# Minibinder mutants against a phage gp6-like head-tail connector protein

The target was the phage gp6-like head-tail connector protein from Halobacteroidaceae.

Target sequence: MALELISGSVVTPITVAEVKEHLQIDNNDEDSLLDSYIKAATKAVENITGRSLITQSWRQLFFKPKLPLVLLKRPVQEISEAKYLENGAEVIWEVANYQLLGFKVEAENLPADYIYVEYKSGYGDNAEDVPEDIRQVIKLLVAYWYKNRSEIAAVPEGFKELLNSYKTIMY

Starting binder: MRKKFTEAEYKWFERAFPNFIEEAADNLRFDGNPEDAKRLKELYKKGDYAGLFDLLESLEGEFNEPLRFELESILEFLKEII

The predicted pose of the binder on its target:
Amino acid sequence: MALELISGSVVTPITVAEVKEHLQIDNNDEDSLLDSYIKAATKAVENITGRSLITQSWRQLFFKPKLPLVLLKRPVQEISEAKYLENGAEVIWEVANYQLLGFKVEAENLPADYIYVEYKSGYGDNAEDVPEDIRQVIKLLVAYWYKNRSEIAAVPEGFKELLNSYKTIMY
Amino acid sequence: MRKKFTEAEYKWFERAFPNFIEEAADNLRFDGNPEDAKRLKELYKKGDYAGLFDLLESLEGEFNEPLRFELESILEFLKEII
Repeated sequence: MALELISGSVVTPITVAEVKEHLQIDNNDEDSLLDSYIKAATKAVENITGRSLITQSWRQLFFKPKLPLVLLKRPVQEISEAKYLENGAEVIWEVANYQLLGFKVEAENLPADYIYVEYKSGYGDNAEDVPEDIRQVIKLLVAYWYKNRSEIAAVPEGFKELLNSYKTIMY
Repeated sequence: MRKKFTEAEYKWFERAFPNFIEEAADNLRFDGNPEDAKRLKELYKKGDYAGLFDLLESLEGEFNEPLRFELESILEFLKEII
């Protein structure tokens, strides 16, 4: 199986204003830099946990799968569309023929060897929908990079440990 | 002579590999391995699929669980085109 990003997050889990409050910055001179750090820290947390934070859309492609179909980008909100290949053509897999149960797609049978599932994942469309402890880790990581001025910094082990309860488990 | 990939598998490769390479490179950078991340992107850009297979296989234990599931499929495809 493999993944394709269809539509990314439209907001960030924390704002430049929230970071400036944390760092006690009282001007706008570094807003662009802080925005870049917020985006990088958000990406790092999504990468470490395997979770989508703000709502985003993915296409997951399955080769000769077995039921249930396990969706990798979580939490799963809804399936936007499912399709399969029949004689080289894309065919809609009708919603009556499958059921989303958490992060698993159940069905009586699979319609083909090649199946595409487009779905939304994330905690919601708004920054406050993201769990508060995740939002705090992002803020602290931005502060860490701000003080070290690294363009790309390794995520310290302590930050990864704070995220352990959110790490995705495939079973 | 049979093609290495079906048309569907070729479209899959074109769609999935760029995202996988970006996420894998990010994982390596965030873990403090920026040289491995750079090497991974270079091998992909060159189309050095044998080198890409060897590097990714050697790094399998470095990735988080979702990336390891994707990696299994990626390695199977690379085997087919090497």

All structures, and the effect of each sequence change, were inferred from computer predictions rather than measured.

## R29->G

R29, in the binder's first helix, only grazed the target's I152 and A154. Variant R29->G showed no change in predicted affinity. Glycine stayed marginally in touch with the target's A153 and A154, suggesting that the long arginine had contributed little. The starting design remained the incumbent.

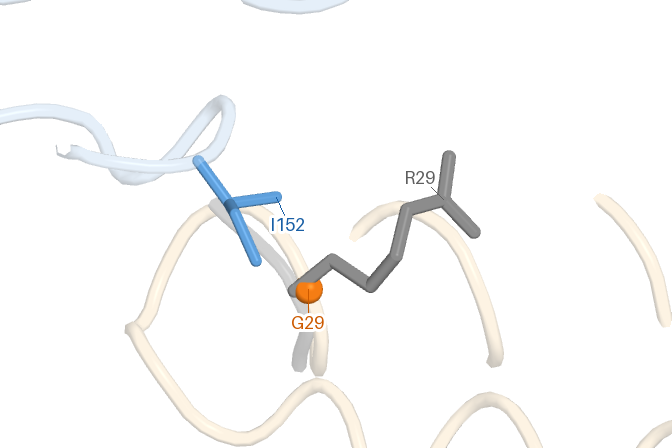
R29->G near the target's I152, with the old side chain in gray, the new one in orange and target residues in blue. Dashes in these pictures mark polar contacts in a single prediction; the discussion ignores those that don't recur across predictions.

## E65->D/E70->K

In helix 4, E65 lay against the target's M170 and hydrogen-bonded to its backbone, while E70 bonded to the backbone of L3 and packed against L3 and L72. Predicted affinity was flagged as sharply down, and the mutant was dropped. The complex could not be modelled reliably. Shortening one carboxylate side chain and reversing the other's charge may have removed backbone anchors, but the two effects were not separated.

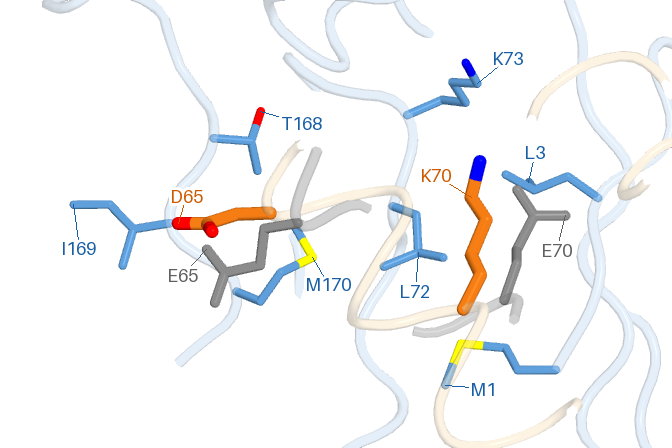
E65->D/E70->K with the target's M1, L3, L72 and M170.

## K3->R/F5->Y/F13->M

Neither K3 and F5, in the binder's opening loop, nor F13, in helix 1, had a consistent contact with the target. Modelled binding after these mutations was stronger, and the mutant became the incumbent. Y5 now rested on the target's F63, and M13 on both A2 and F63, while R3 still had no regular partner. Added nonpolar contact around F63 was a plausible cause, though the credit belonged to the set.

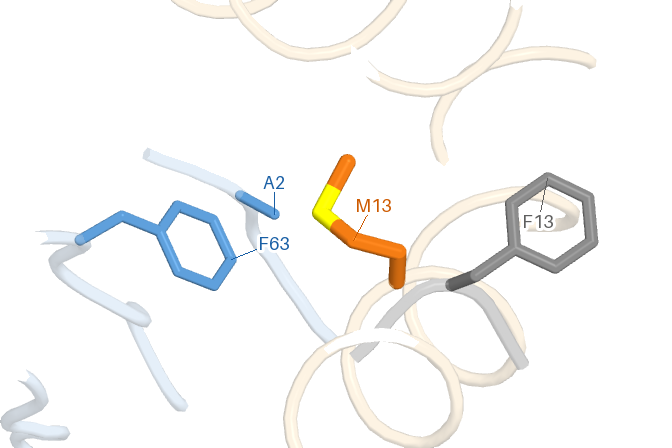
F13->M with the target's A2 and F63.

## A8->T/R29->A

In helix 1, A8 brushed the target's L85 and R29 leaned on A153. The two mutations were expected to leave affinity intact, so the incumbent stayed. Threonine made fuller contact with L85 and alanine only skimmed A153 and A154, possibly an even trade between two minor contacts.

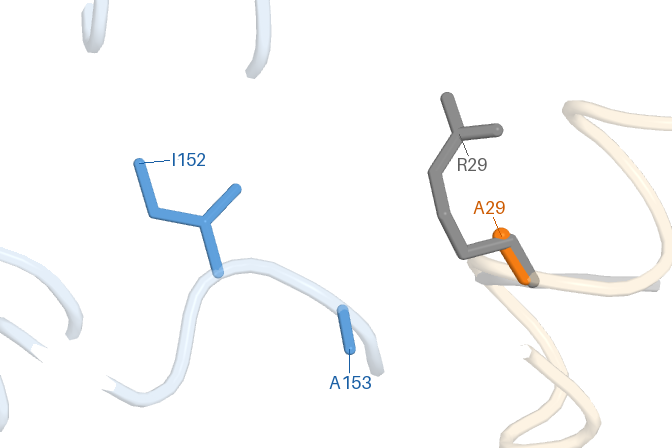
R29->A with the target's I152 and A153.

## E23->K/G32->M

E23, in helix 1, formed a salt bridge with the target's K73 and a backbone hydrogen bond to N47. G32, in the following loop, made slight contact with A154. This variant showed a large predicted loss in affinity and was discarded. No dependable placement on the target emerged. Lysine could have repelled the target's K73, or methionine could have strained a turn that needed glycine's flexibility.

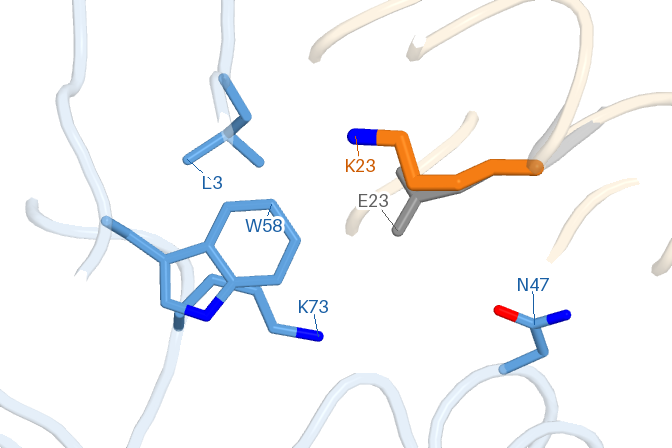
E23->K with the target's L3, N47, W58 and K73.

## M13->L/D31->L/S73->Q

M13 packed against the target's A2 and F63, and D31, at the end of helix 1, paired with K160. S73, in helix 4, touched the target's M1 and hydrogen-bonded to its backbone. The affinity prediction went down, and the incumbent was retained.

L13 only grazed the target's M1, and Q73 kept its packing there without the hydrogen bond. L31 met I48 and K160, with a backbone hydrogen bond to the latter, but could form no salt bridge. The new contacts apparently did not repay these losses.

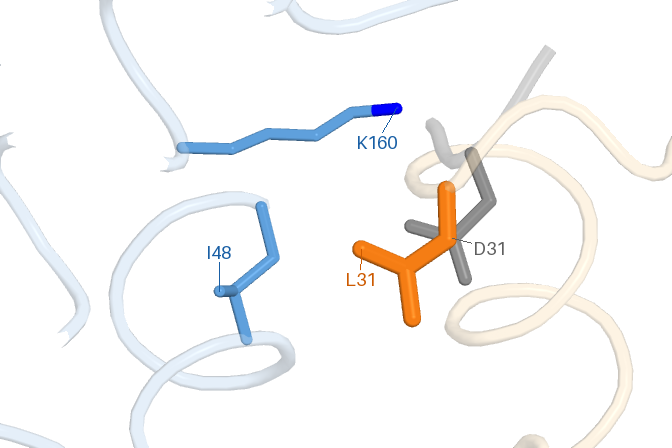
D31->L with the target's I48 and K160.

## E22->N/F30->A/E70->K

In helix 1, E22 was barely within reach of the target's K43, whereas F30 nestled among K43, A44, N47 and V155 and shared a backbone hydrogen bond with V155. E70 rested on L3. Predicted binding after the three mutations was far weaker, and none was kept. The binder's position became uncertain. Removing the well-surrounded phenyl ring was an obvious suspect, but E70->K had also been part of an earlier steep loss.

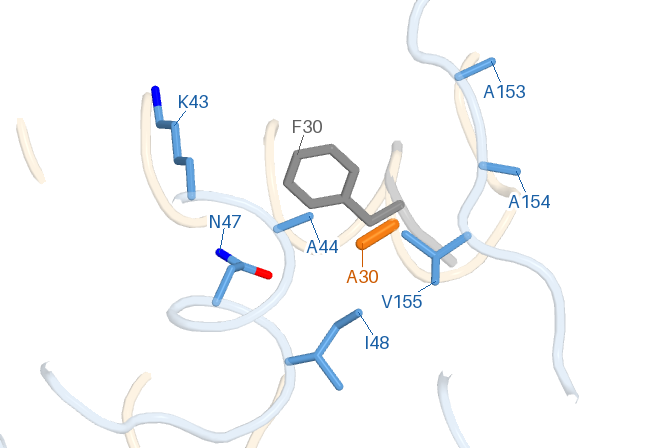
F30->A, laid onto the earlier design's pose, with the target's K43, A44, N47 and V155.

## P66->I

P66, near the start of helix 4, had only glancing contact with the target's G50 and L72. Isoleucine here was expected to raise affinity, and the mutant became the incumbent. I66 packed against G50, L72 and M170, so the larger, branched side chain probably filled a nonpolar space that proline had left open. Elsewhere, the binder's W12 gained a hydrogen bond to the target's E90, and E23 lost its salt bridge with K73.

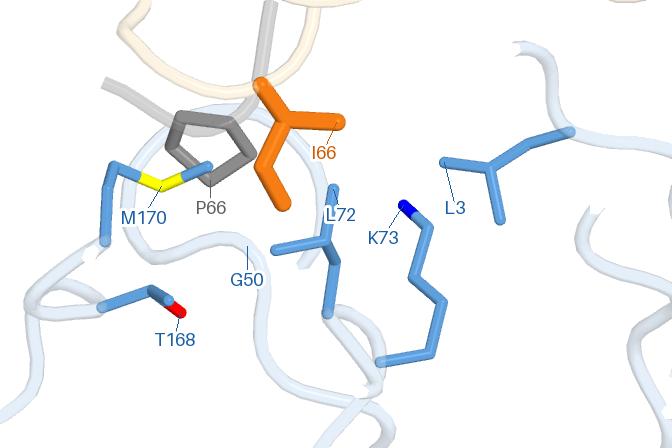
P66->I with the target's G50, L72 and M170.

## N19->E/N27->S/S73->E

In helix 1, N19 skimmed the target's L3, E4, L5 and W58, and N27 both packed against and hydrogen-bonded to N47. S73 bonded to the target's M1 backbone and touched F63. The variant showed a computed loss in affinity and was set aside.

E19 remained peripheral, the shorter S27 scarcely reached N47, and E73 lay against M1 and F63 without the backbone bond. Losing two hydrogen bonds and placing a charge beside nonpolar residues could each have mattered.

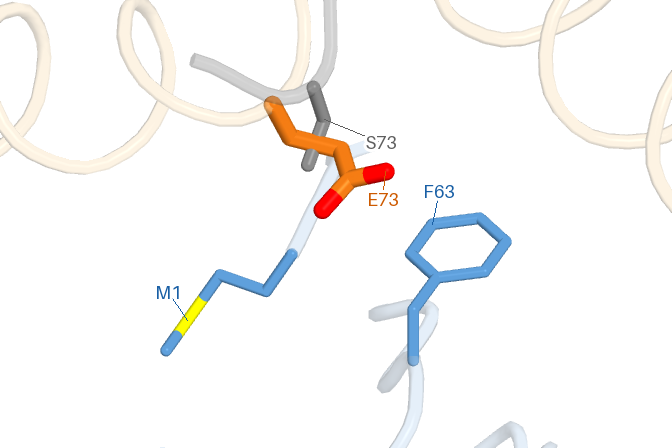
S73->E with the target's M1 and F63.

## R15->F

R15, in helix 1, lay along the target's E4 and formed a salt bridge with it, despite the nearby positive charge of R59. Predicted affinity was flagged as far lower, so arginine stayed. Phenylalanine hardly touched E4, and the binder's W12 lost contact with Y114, while M13 and E70 lost A2. This single mutation suggested that the charge pair helped seat neighbouring parts of the interface too.

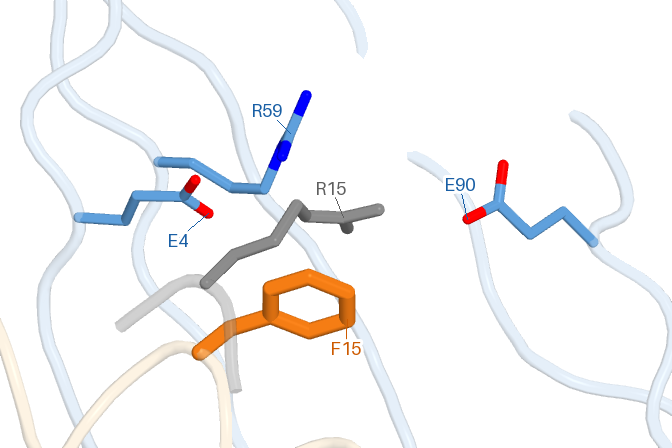
R15->F with the target's E4, R59 and E90.

## M13->W/E23->I

M13 spanned the target's A2 and F63, and E23 hydrogen-bonded to N47 through both backbone and side chain. Binding after the pair was predicted to be weaker, and the incumbent stood. W13 kept F63 but not A2. I23 retained the backbone bond and reached the target's W58, but had no polar side chain for N47. The binder's R15 also lost its packing on E4, so extra hydrophobic bulk seemed a poor exchange for the existing fit.

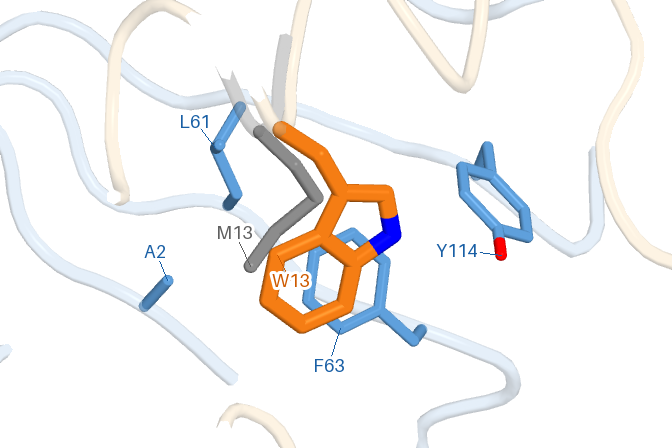
M13->W with the target's A2, L61, F63 and Y114.

## M13->Q/R29->E/D31->K

M13 contacted the target's A2 and F63, R29 grazed A153 and A154, and D31 formed its salt bridge with K160. These mutations were expected to lower affinity and were not adopted. Q13 held only F63, E29 settled against A153, and K31 had little contact with K160. Lysine facing lysine and a polar amide on a nonpolar patch were both likely costs.

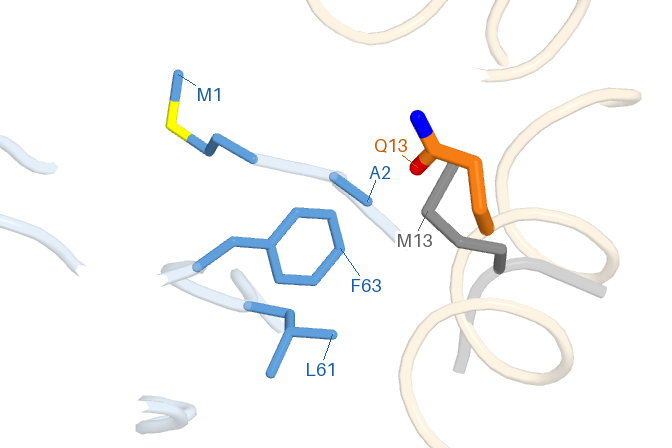
M13->Q with the target's M1, A2, L61 and F63.

## R3->P/F30->Y/E70->S

In the incumbent, R3 hydrogen-bonded to the target's Y114. F30 packed against K43, A44, N47 and V155, with backbone bonds to A153 and V155. E70 lay across the target's first three residues and bonded to the L3 backbone. The variant showed a large predicted loss in affinity and was rejected.

P3 had no stable contact, Y30 lost K43 and the A153 bond, and S70 gave up the L3 bond and most of its packing. Serine was probably too short, and tyrosine's hydroxyl may have fitted poorly, but neither was tested alone.

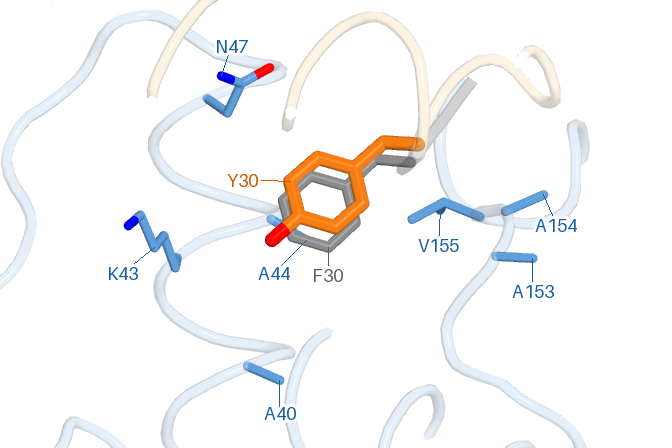
F30->Y with the target's K43, A44, N47, A153 and V155.

## R3->V/F69->V

R3 donated its hydrogen bond to the target's Y114, and F69, in helix 4, packed against M1 and M170. The affinity prediction was essentially flat, leaving the incumbent in place. V3 had no lasting contact, but V69 still reached both methionines, and the binder's I66 added contacts with K73 and T168. Neither the arginine's bond nor the aromatic ring appeared essential.

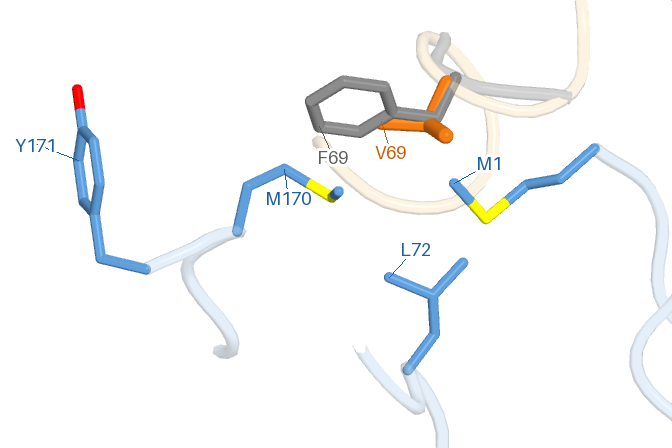
F69->V with the target's M1, L72, M170 and Y171.

## M13->F

This mutation restored the starting residue in place of M13, which lay against the target's A2 and F63. Modelled binding was weaker, and methionine was kept. F13 only brushed A2, and the binder's adjacent W12 lost its packing against L85, Y114 and I115. A slim, flexible, nonpolar chain seemed to suit the site, since leucine, tryptophan, glutamine and phenylalanine had all failed to pack against both A2 and F63.

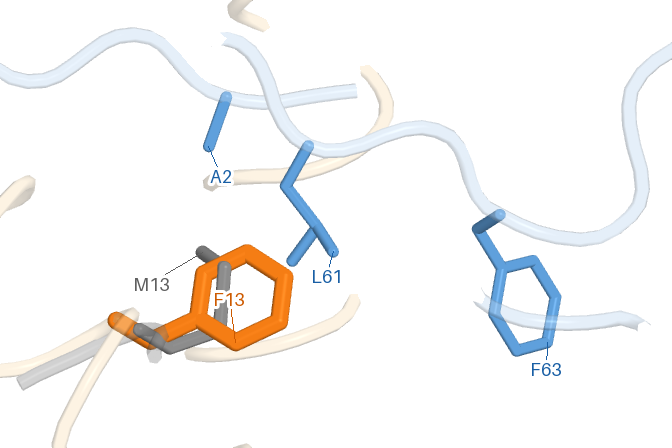
M13->F with the target's A2, L61 and F63.

## E9->V/E23->H/D26->L

All three positions lay in helix 1. E9 rested on the target's Y114, E23 hydrogen-bonded to N47, and D26 formed a salt bridge with K43. The mutations were expected to leave affinity about the same and were not carried forward. V9 still covered Y114 and H23 kept one bond to N47, while L26 only skimmed K43 and N47. The D26 salt bridge was either dispensable or offset by the other changes.

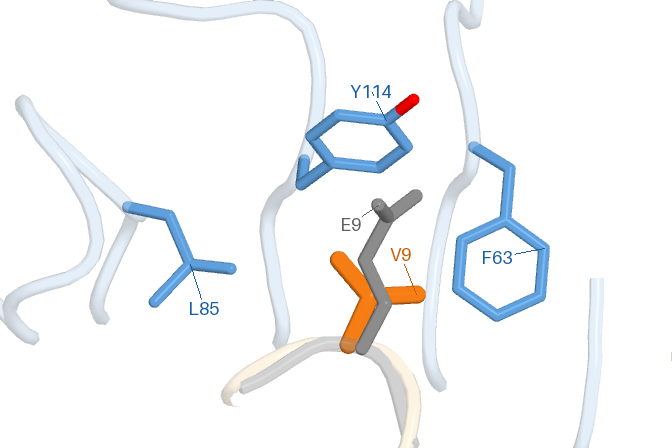
E9->V with the target's F63, L85 and Y114.

## E9->Q/R29->G

E9 packed against the target's Y114, and R29 was in marginal contact with A153 and A154. The variant showed a predicted gain in affinity and became the incumbent. Q9 and G29 had the same partners as before, so the contacts did not explain the gain. Removing a charge beside Y114 may have helped, but R29->G had been neutral alone only in the starting design, so glutamine could not take sole credit.

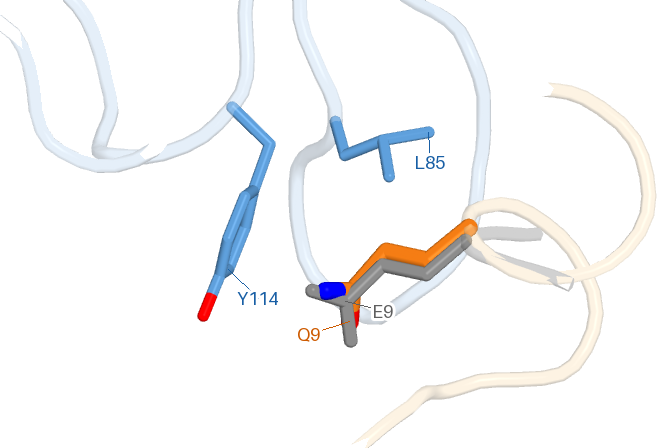
E9->Q with the target's L85 and Y114.

## Final design and target preferences

The best design carried K3->R/F5->Y/E9->Q/F13->M/R29->G/P66->I. It was predicted to bind far better than the starting design, with a confidently modelled interface.

Final binder: MRRKYTEAQYKWMERAFPNFIEEAADNLGFDGNPEDAKRLKELYKKGDYAGLFDLLESLEGEFNEILRFELESILEFLKEII

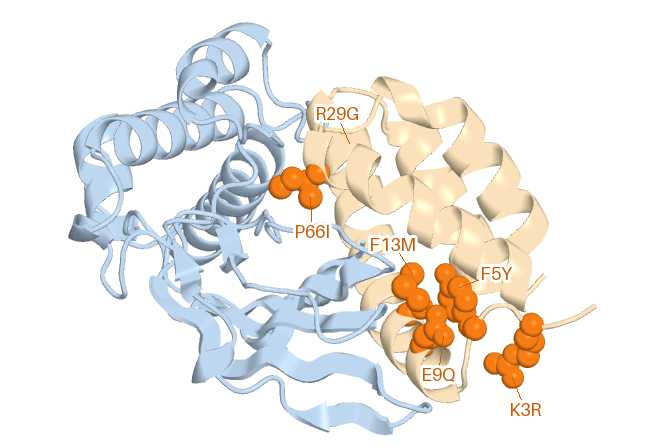
The whole final complex, with the target in pale blue, the binder in pale orange and side chains that differ from the start as orange spheres.

The predictions favored a binder that engaged this target through helices 1 and 4. Single mutations gave the clearest guidance: flexible methionine at 13 against the target's A2 and F63, positively charged arginine at 15 against E4, and branched, nonpolar isoleucine at 66 against G50 and L72. The binder's W12 was never varied, but its ring contacted the target's L61, L85, Y114, I115 and Y116 and hydrogen-bonded to E90.

Combined mutations gave less certain support to phenylalanine at 30 against the target's K43, A44, N47 and V155, and to glutamate at 70 reaching the L3 backbone. They also favored hydrogen-bonding side chains at 23 and 27 for the target's N47, aspartate at 31 for K160, and a small serine at 73 for the M1 backbone. Binder positions 3, 8, 9, 26, 29 and 69 tolerated changes.

The predictions argued against aromatic rings at 13 and against replacing R15 with phenylalanine. More tentatively, they disfavored lysine at 23, 31 or 70, and any trimming of F30 or E70.